Target, ribosome-binding factor A from Acholeplasmataceae: MSISLERLQSLFLRELAVIVNKDRKIKGQMYFNITEVRITKDRSIATIFYTILSDEKEDLERANEILNSLNKQIRLELSKKVRDIRRMPELKFKYDDTLAYGNKIDKILKELNTKTE

Starting minibinder: MKYLLSIIRQFLKFNLGLTDEEAEELVEKALEWIKKNPDENYVELPAKDRKGRLRKFYFPKSVDQ

Backbone model:
């Protein structure tokens, strides 16, 4: 019985949350929150969505650089944890702008726009 | 433990837009999860995202080093 795509995405989410931050134990810099994993139907590509605890452009650029530079190492670590699949997808890290966009402004707008109910 | 909870609190408020009160309620749930699952190396925290969809978020316990 092969693992379903939904279960594989959930497994990746849990394992990557630990893996991407575990390597930071050697005086890492930035905390990465893995928020979603989408794997293509043919399982060739896994898009790993993440956020950080900053909306500063420099931090966003650095986060992207760090994850891209560690991509092969993260994929290798993930493959050690997920051994029952035929092929480990290529990993593509993508910033999850739907969660971090306009945190303060969104809160203010929500309070103003939802006054009715 | 303090660093982990700080990260969770910051994520809930900064990334999910929760109020202080909503975030503290979920921090208490995170503490309950940790107590019930002492051997796991992560925290699983159900929370609603900005679209109101109930999701599960994962936080590594290893950040407390």
């Amino acid at each position: 019985m092969s693992i379903s795509l939904e279960r594989l995405q959930s497994l990746f989410l849990r394992e990557l949350a630990v893996i991407v931050n575990k390597d930071r134990k050697i005086k890492g810099q930035m905390y990465f929150n893995i928020t979603e994993v989408r794997i293509t139907k043919d399982r060739s590509i896994a898009t790993i969505f993440y956020t950080i605890l900053s909306d500063e452009k420099e931090d966003l650029e650095r986060a992207n650089e760090i994850l891209n530079s560690l991509n092969k190492q993260i994929r290798l670590e993930l493959s050690k944890k997920v051994r029952d699949i035929r092929r480990m997808p290529e990993l593509k890290f993508k910033y999850d702008d739907t969660l971090a966009y306009g945190n303060k402004i969104d809160k203010i707008l929500k309070e103003l726009n939802t006054k009715t109910e | 433990m303090k660093y982990l909870l700080s990260i969770i609190r910051q994520f809930l408020k900064f990334n999910l837009g929760l109020t202080d009160e909503e975030a503290e309620e979920l921090v208490e749930k995170a503490l309950e999860w940790i107590k019930k699952n002492p051997d796991e190396n992560y925290v699983e925290l159900p929370a609603k995202d900005r679209k109101g969809r109930l999701r599960k978020f994962y936080f590594p316990k290893s950040v407390d080093q």

All structures and binding outcomes here are computed, not measured in a laboratory.

## Step 1

Are the binder mutations N15->M and R50->E predicted to be neutral for binding?

Result: No, they are very detrimental. M15 rests against target T51 and L99, which N15 only grazes, but E50 loses the salt bridge from R50 to target D106. The charge reversal may be costly, though its effect cannot be separated from that of M15.

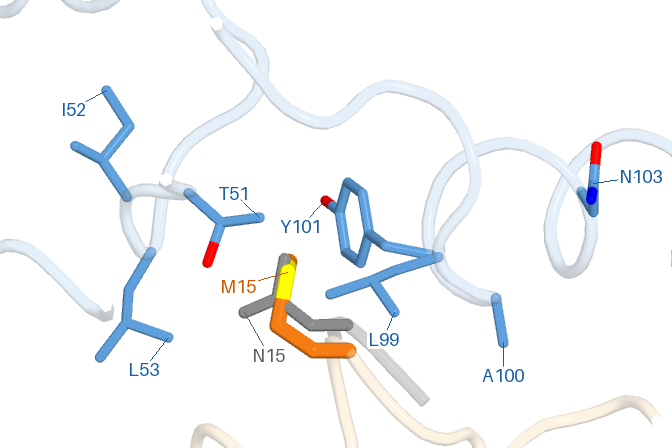
N15->M near target T51, L99 and N103, with the old side chain gray, the new one orange and target residues blue. In every panel, a dashed line is a polar contact in that particular model; the description keeps to bonds found in a majority of the models.

## Step 2

Does the variant with N15->D and R55->N gain or lose predicted affinity?

Result: It loses a great deal. D15 hydrogen-bonds to target T51, but the shorter N55 gives up arginine's hydrogen bond to the backbone of target T35. Binder F14 also leaves target L53. These losses may outweigh the new bond.

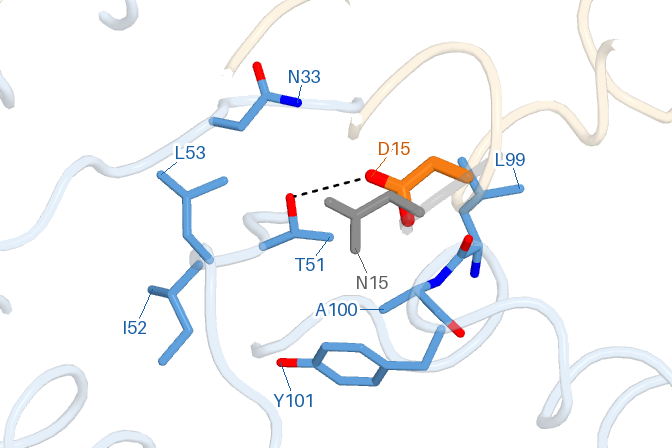
N15->D near target T51 and L99.

## Step 3

Do F14->L and Q65->N improve predicted binding, or are they a liability?

Result: Neither; they are neutral. F14 lies against target L53, S54 and D55 and makes a backbone hydrogen bond to target N103, whereas L14 only skims L53. Binder position 65 has little contact to lose. The ring at 14 seems dispensable here.

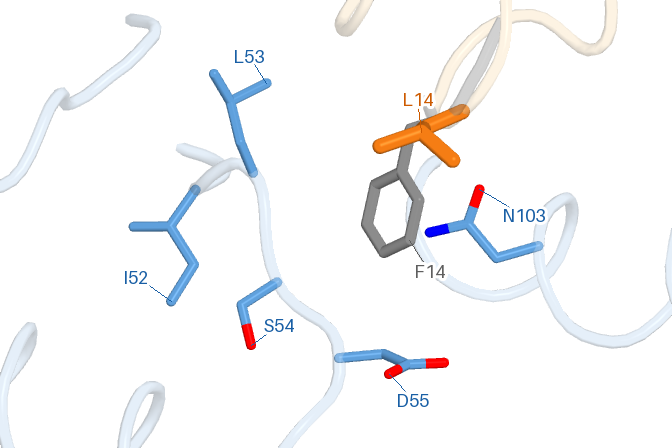
F14->L near target L53, S54 and D55.

## Step 4

What is the predicted binding outcome of I7->M with F11->R?

Result: A large reduction. In the running best, I7 and F11 in the binder's first helix meet target Y31 and N33, respectively. The variant cannot be placed reliably on the target, so its contacts are unknown. A charged side chain may fit poorly where the ring sat.

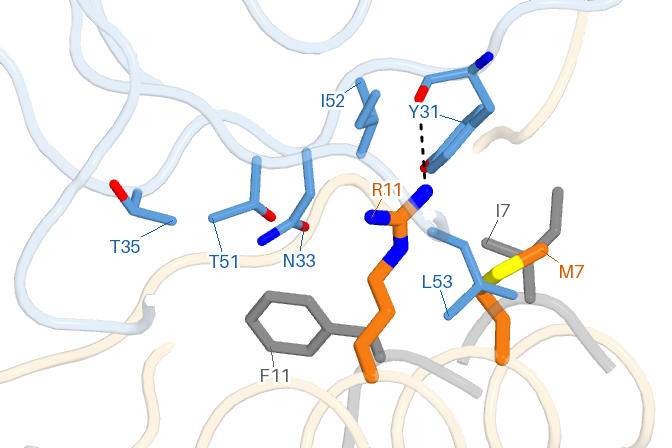
F11->R and I7->M near target Y31 and N33.

## Step 5

Is the pair L18->K and N41->D neutral as far as modelled binding goes?

Result: No, it is beneficial, and this becomes the running best. Both are binder loop positions: 18 stays off the target, and 41 keeps touching target V18. Elsewhere, binder F11 gains contact with target T35, and binder L16 with target L99, so the benefit may be indirect.

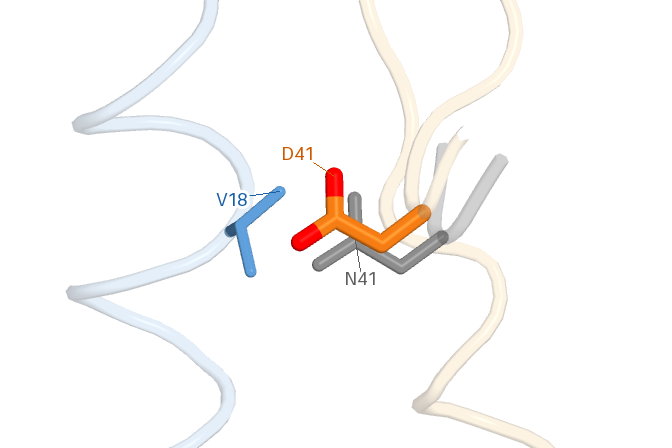
N41->D beside target V18.

## Step 6

With Y3->R and P60->A, is the binder expected to gain or lose affinity?

Result: It gains affinity, and both mutations are carried forward. Y3 has no stable contact, while R3 hydrogen-bonds to target Q29, including its backbone. In the binder's second strand, P60 nestles against target A17, V18, N21 and Y31. A60 trades this for a backbone hydrogen bond to Y31, perhaps because alanine has the backbone NH that proline lacks. Either mutation could supply the gain.

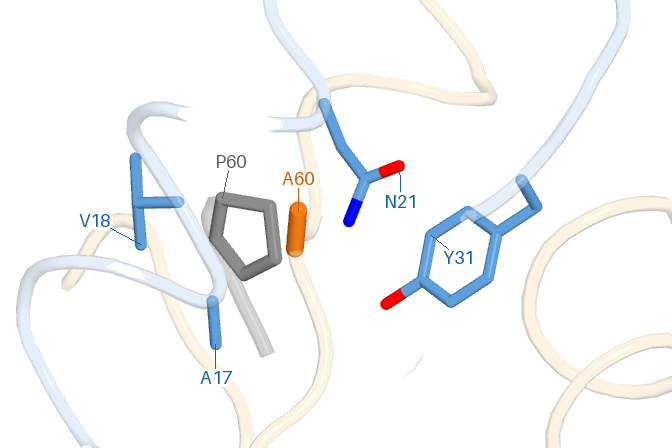
P60->A near target A17, V18, N21 and Y31.

## Step 7

Do Q10->L and F11->A help modelled binding, or are they a liability?

Result: They are a serious liability. L10 preserves the contact with target L53. A11, however, hardly reaches target N33, whereas F11 covers both N33 and T35. Losing that broad ring is the likelier cause.

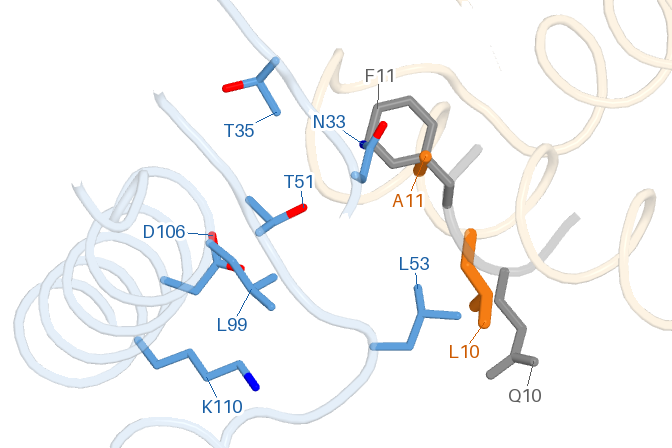
F11->A and Q10->L near target N33, T35 and L53.

## Step 8

What happens to predicted binding with K48->P and S62->G?

Result: No meaningful shift. Position 48, in the binder's first strand, stays clear of the target. Loop residue 62 merely swaps glancing contacts with target N21 and K22 for one with target I26.

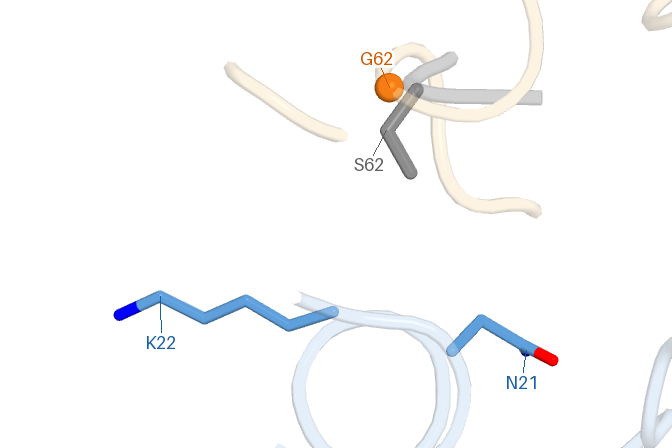
S62->G near target N21 and K22.

## Step 9

Is L31->K with S62->G a neutral change for computed binding?

Result: Yes, neutral. Position 31, in the binder's second helix, engages the target in neither form. G62 loses serine's faint contacts and binder N15 slips off target L99, with no evident cost.

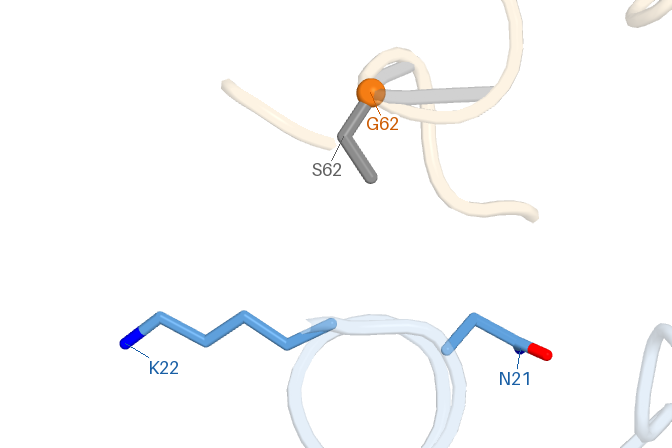
S62->G beside target N21 and K22.

## Step 10

Does predicted affinity rise or fall with N15->I and Y42->M?

Result: Neither; it is about unchanged. I15 still touches target L99 but loses asparagine's contact with target T51 and hydrogen bond to target N103. M42 meets target V18, whereas Y42 lies along target R14. Nonpolar contact may offset the lost bond.

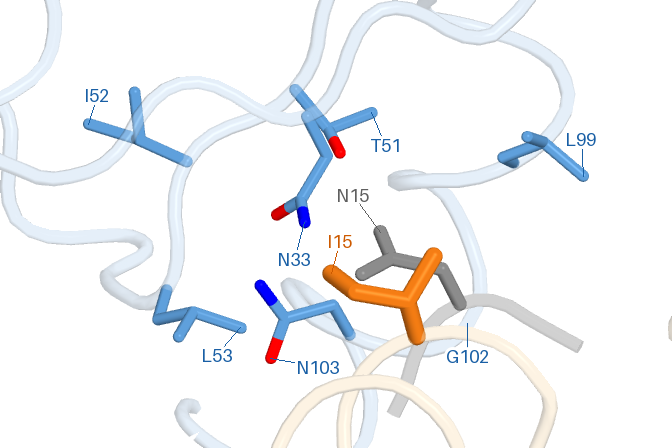
N15->I near target T51, L99 and N103.

## Step 11

Are I7->M and K13->V an improvement or a liability for predicted binding?

Result: A major liability. Branched I7 spans target Y31 and L53, while flexible M7 holds only Y31. Binder position 13 has no lasting contact either way, but valine is a poor helix former. Looser packing or a less stable helix could explain the drop.

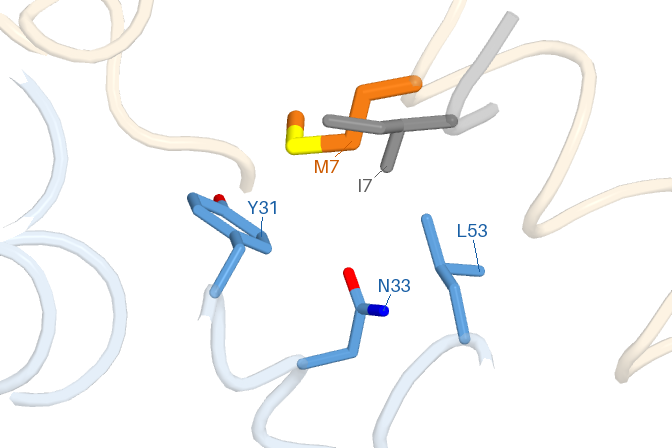
I7->M near target Y31 and L53.

## Step 12

What is the computed effect of F11->Y and F14->I on binding?

Result: A large reduction. Y11 keeps target N33 but loses T35, suggesting that the added hydroxyl fits poorly. I14 also gives up the contacts of F14 with target N103 and D106, including a backbone hydrogen bond, so the blame may be shared.

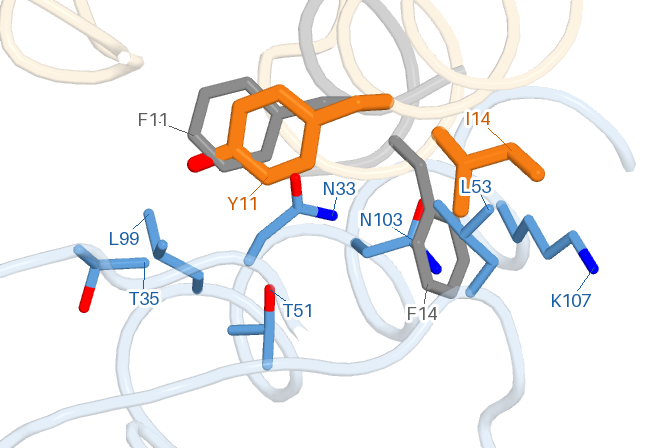
F14->I and F11->Y near target N33, T35 and N103.

## Step 13

Are K13->Y and Y42->E expected to be neutral for binding?

Result: Yes, neutral. Y13 stays off the target. E42 lies against target R14 as tyrosine does, forming no salt bridge despite the opposite charges. The binder shifts, bringing its F14 and N15 against target Y101, without net benefit.

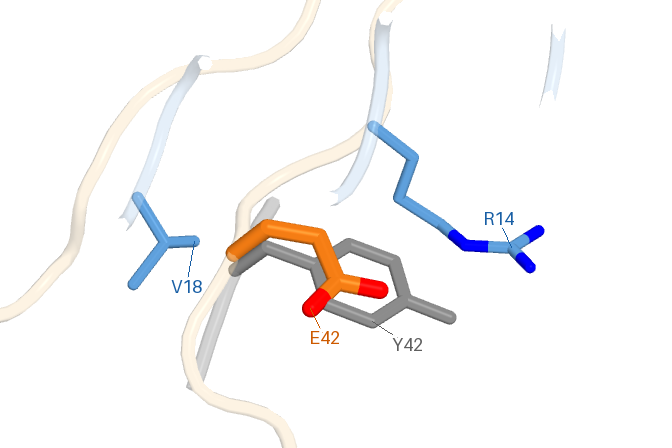
Y42->E near target R14 and V18.

## Step 14

Does the variant with F14->L and A23->V gain or lose modelled affinity?

Result: Neither; affinity stays about level. L14 loses the ring's packing but still makes a backbone hydrogen bond to target N103. Binder N15 gains a hydrogen bond to target T51, which may compensate. V23, in the second helix, is outside the interface.

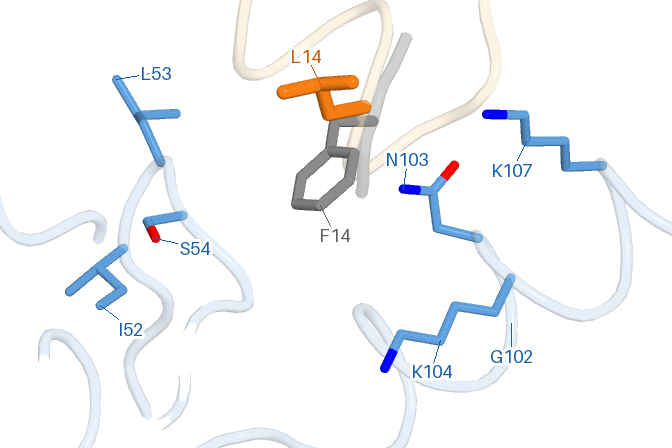
F14->L near target L53 and N103.

## Step 15

Do I7->L and F14->K strengthen predicted binding or weaken it?

Result: Neither; they are neutral. L7 reaches both target Y31 and L53, as isoleucine does. K14 leaves target N103 for a hydrogen bond to the backbone of target L53 and a salt bridge with target D55, apparently an even trade.

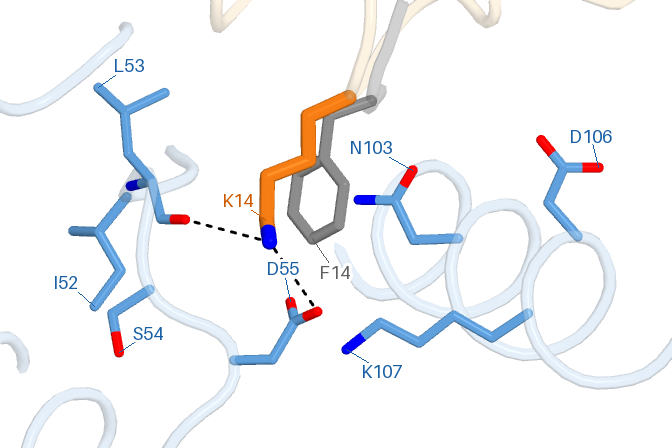
F14->K near target L53, D55 and N103.

## Step 16

What binding outcome is predicted for R3->K with Q10->R?

Result: No meaningful shift. K3 loses arginine's hydrogen bonds to target Q29, while R10 stays against target L53 and adds a hydrogen bond to its backbone. The two effects may cancel, or both may be small.

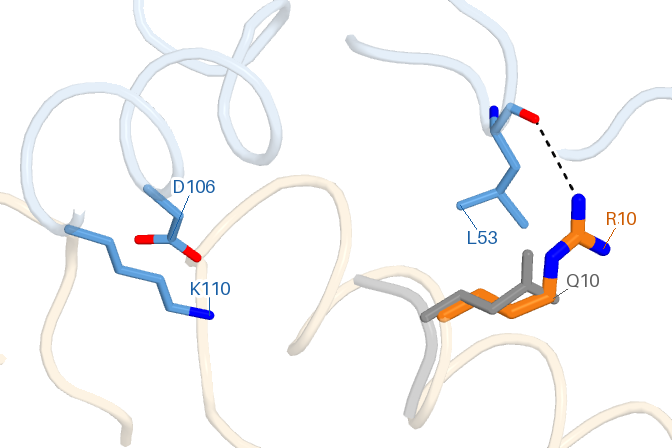
Q10->R near target L53, D106 and K110.

## Step 17

Is F11->V with Y58->W neutral for modelled binding?

Result: No, it is strongly detrimental. W58 retains tyrosine's contacts with target L13 and R14. The smaller V11 touches target N33 and L53 but not T35, and the binder shifts, its I7 leaving target L53. This again points toward F11, though the bulkier W58 may contribute.

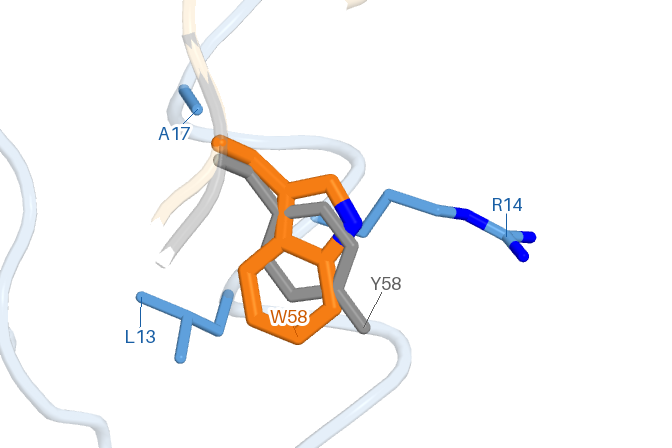
Y58->W near target L13, R14 and A17.

## Step 18

Do K48->P and K56->P raise or lower predicted affinity?

Result: They raise it, and both join the running best. Their own contacts do not explain this: P48 is off the target, and P56, like K56, only brushes target L13. The prolines may stiffen or reshape the binder's strands. Binder F14 and N15 now meet target Y101, and N15 hydrogen-bonds to the backbone of target L99, although the same contacts come without a gain in step 13.

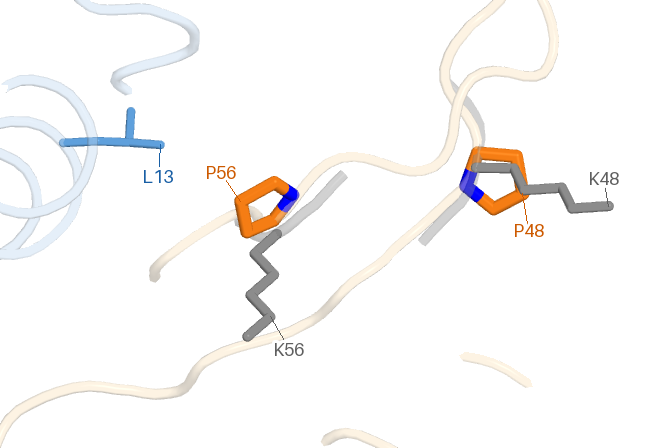
K56->P and K48->P, with target L13.

## Step 19

Do F14->M and A60->I improve computed binding, or are they a liability?

Result: They are a severe liability. F14 lies along target Y101, G102 and N103, with a backbone hydrogen bond to G102; M14 turns to target L53 and S54. I60 keeps the bond to target Y31 and adds contact with target V18, N21 and K22. Meanwhile, binder D41 moves from target V18 to a salt bridge with K22, and binder N15 loses target L99 and Y101. Since position 14 tolerates other replacements, the branched I60 may be disturbing the fit, but neither mutation is tested alone.

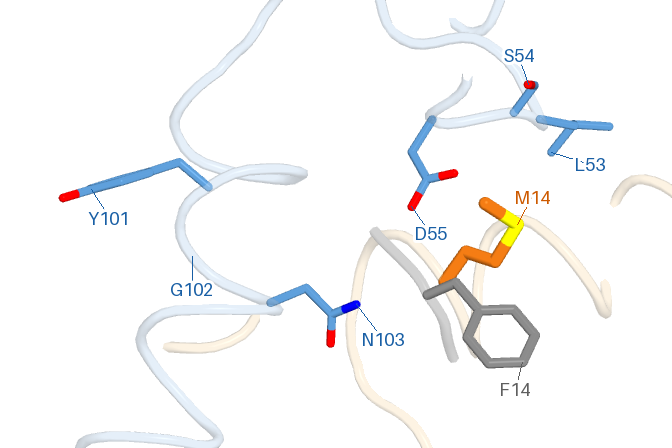
F14->M near target L53, S54, Y101 and G102.

## The overall best

The design from step 18 carries Y3->R, L18->K, N41->D, K48->P, K56->P and P60->A. It is predicted to bind far better than the starting design, and its interface is modelled with confidence.

Final sequence: MKRLLSIIRQFLKFNLGKTDEEAEELVEKALEWIKKNPDEDYVELPAPDRKGRLRPFYFAKSVDQ

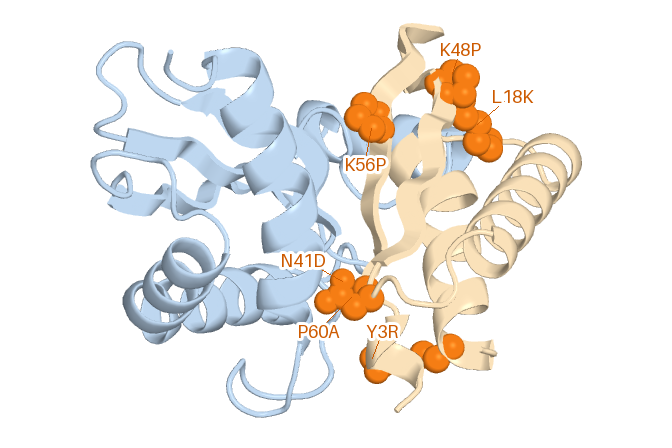
The final complex, with the target pale blue, the binder pale orange and side chains that differ from the start as orange spheres.

## What this target wants

The predictions favor a binder helix with a branched hydrophobic residue at 7, isoleucine or leucine, spanning target Y31 and L53, and phenylalanine at 11 covering target N33 and T35. Around these, binder R3 hydrogen-bonds to target Q29, and binder N15 to target T51 and L99. Binder positions 10, 14 and 42 accept more varied chemistry.

Beyond the helix, the favored binder has arginines at 50 and 55 reaching the target backbone at A100 and T35, tyrosine at 58 against target L13 and R14, and a small alanine at 60 whose backbone bonds to target Y31. Prolines at binder 48 and 56 are favored together, as are K18 and D41, apparently for indirect reasons.

The predictions argue against replacing binder F11, and more tentatively against methionine at 7, glutamate at 50, asparagine at 55 and isoleucine at 60. Because the mutations come in pairs, each single-position preference remains an inference.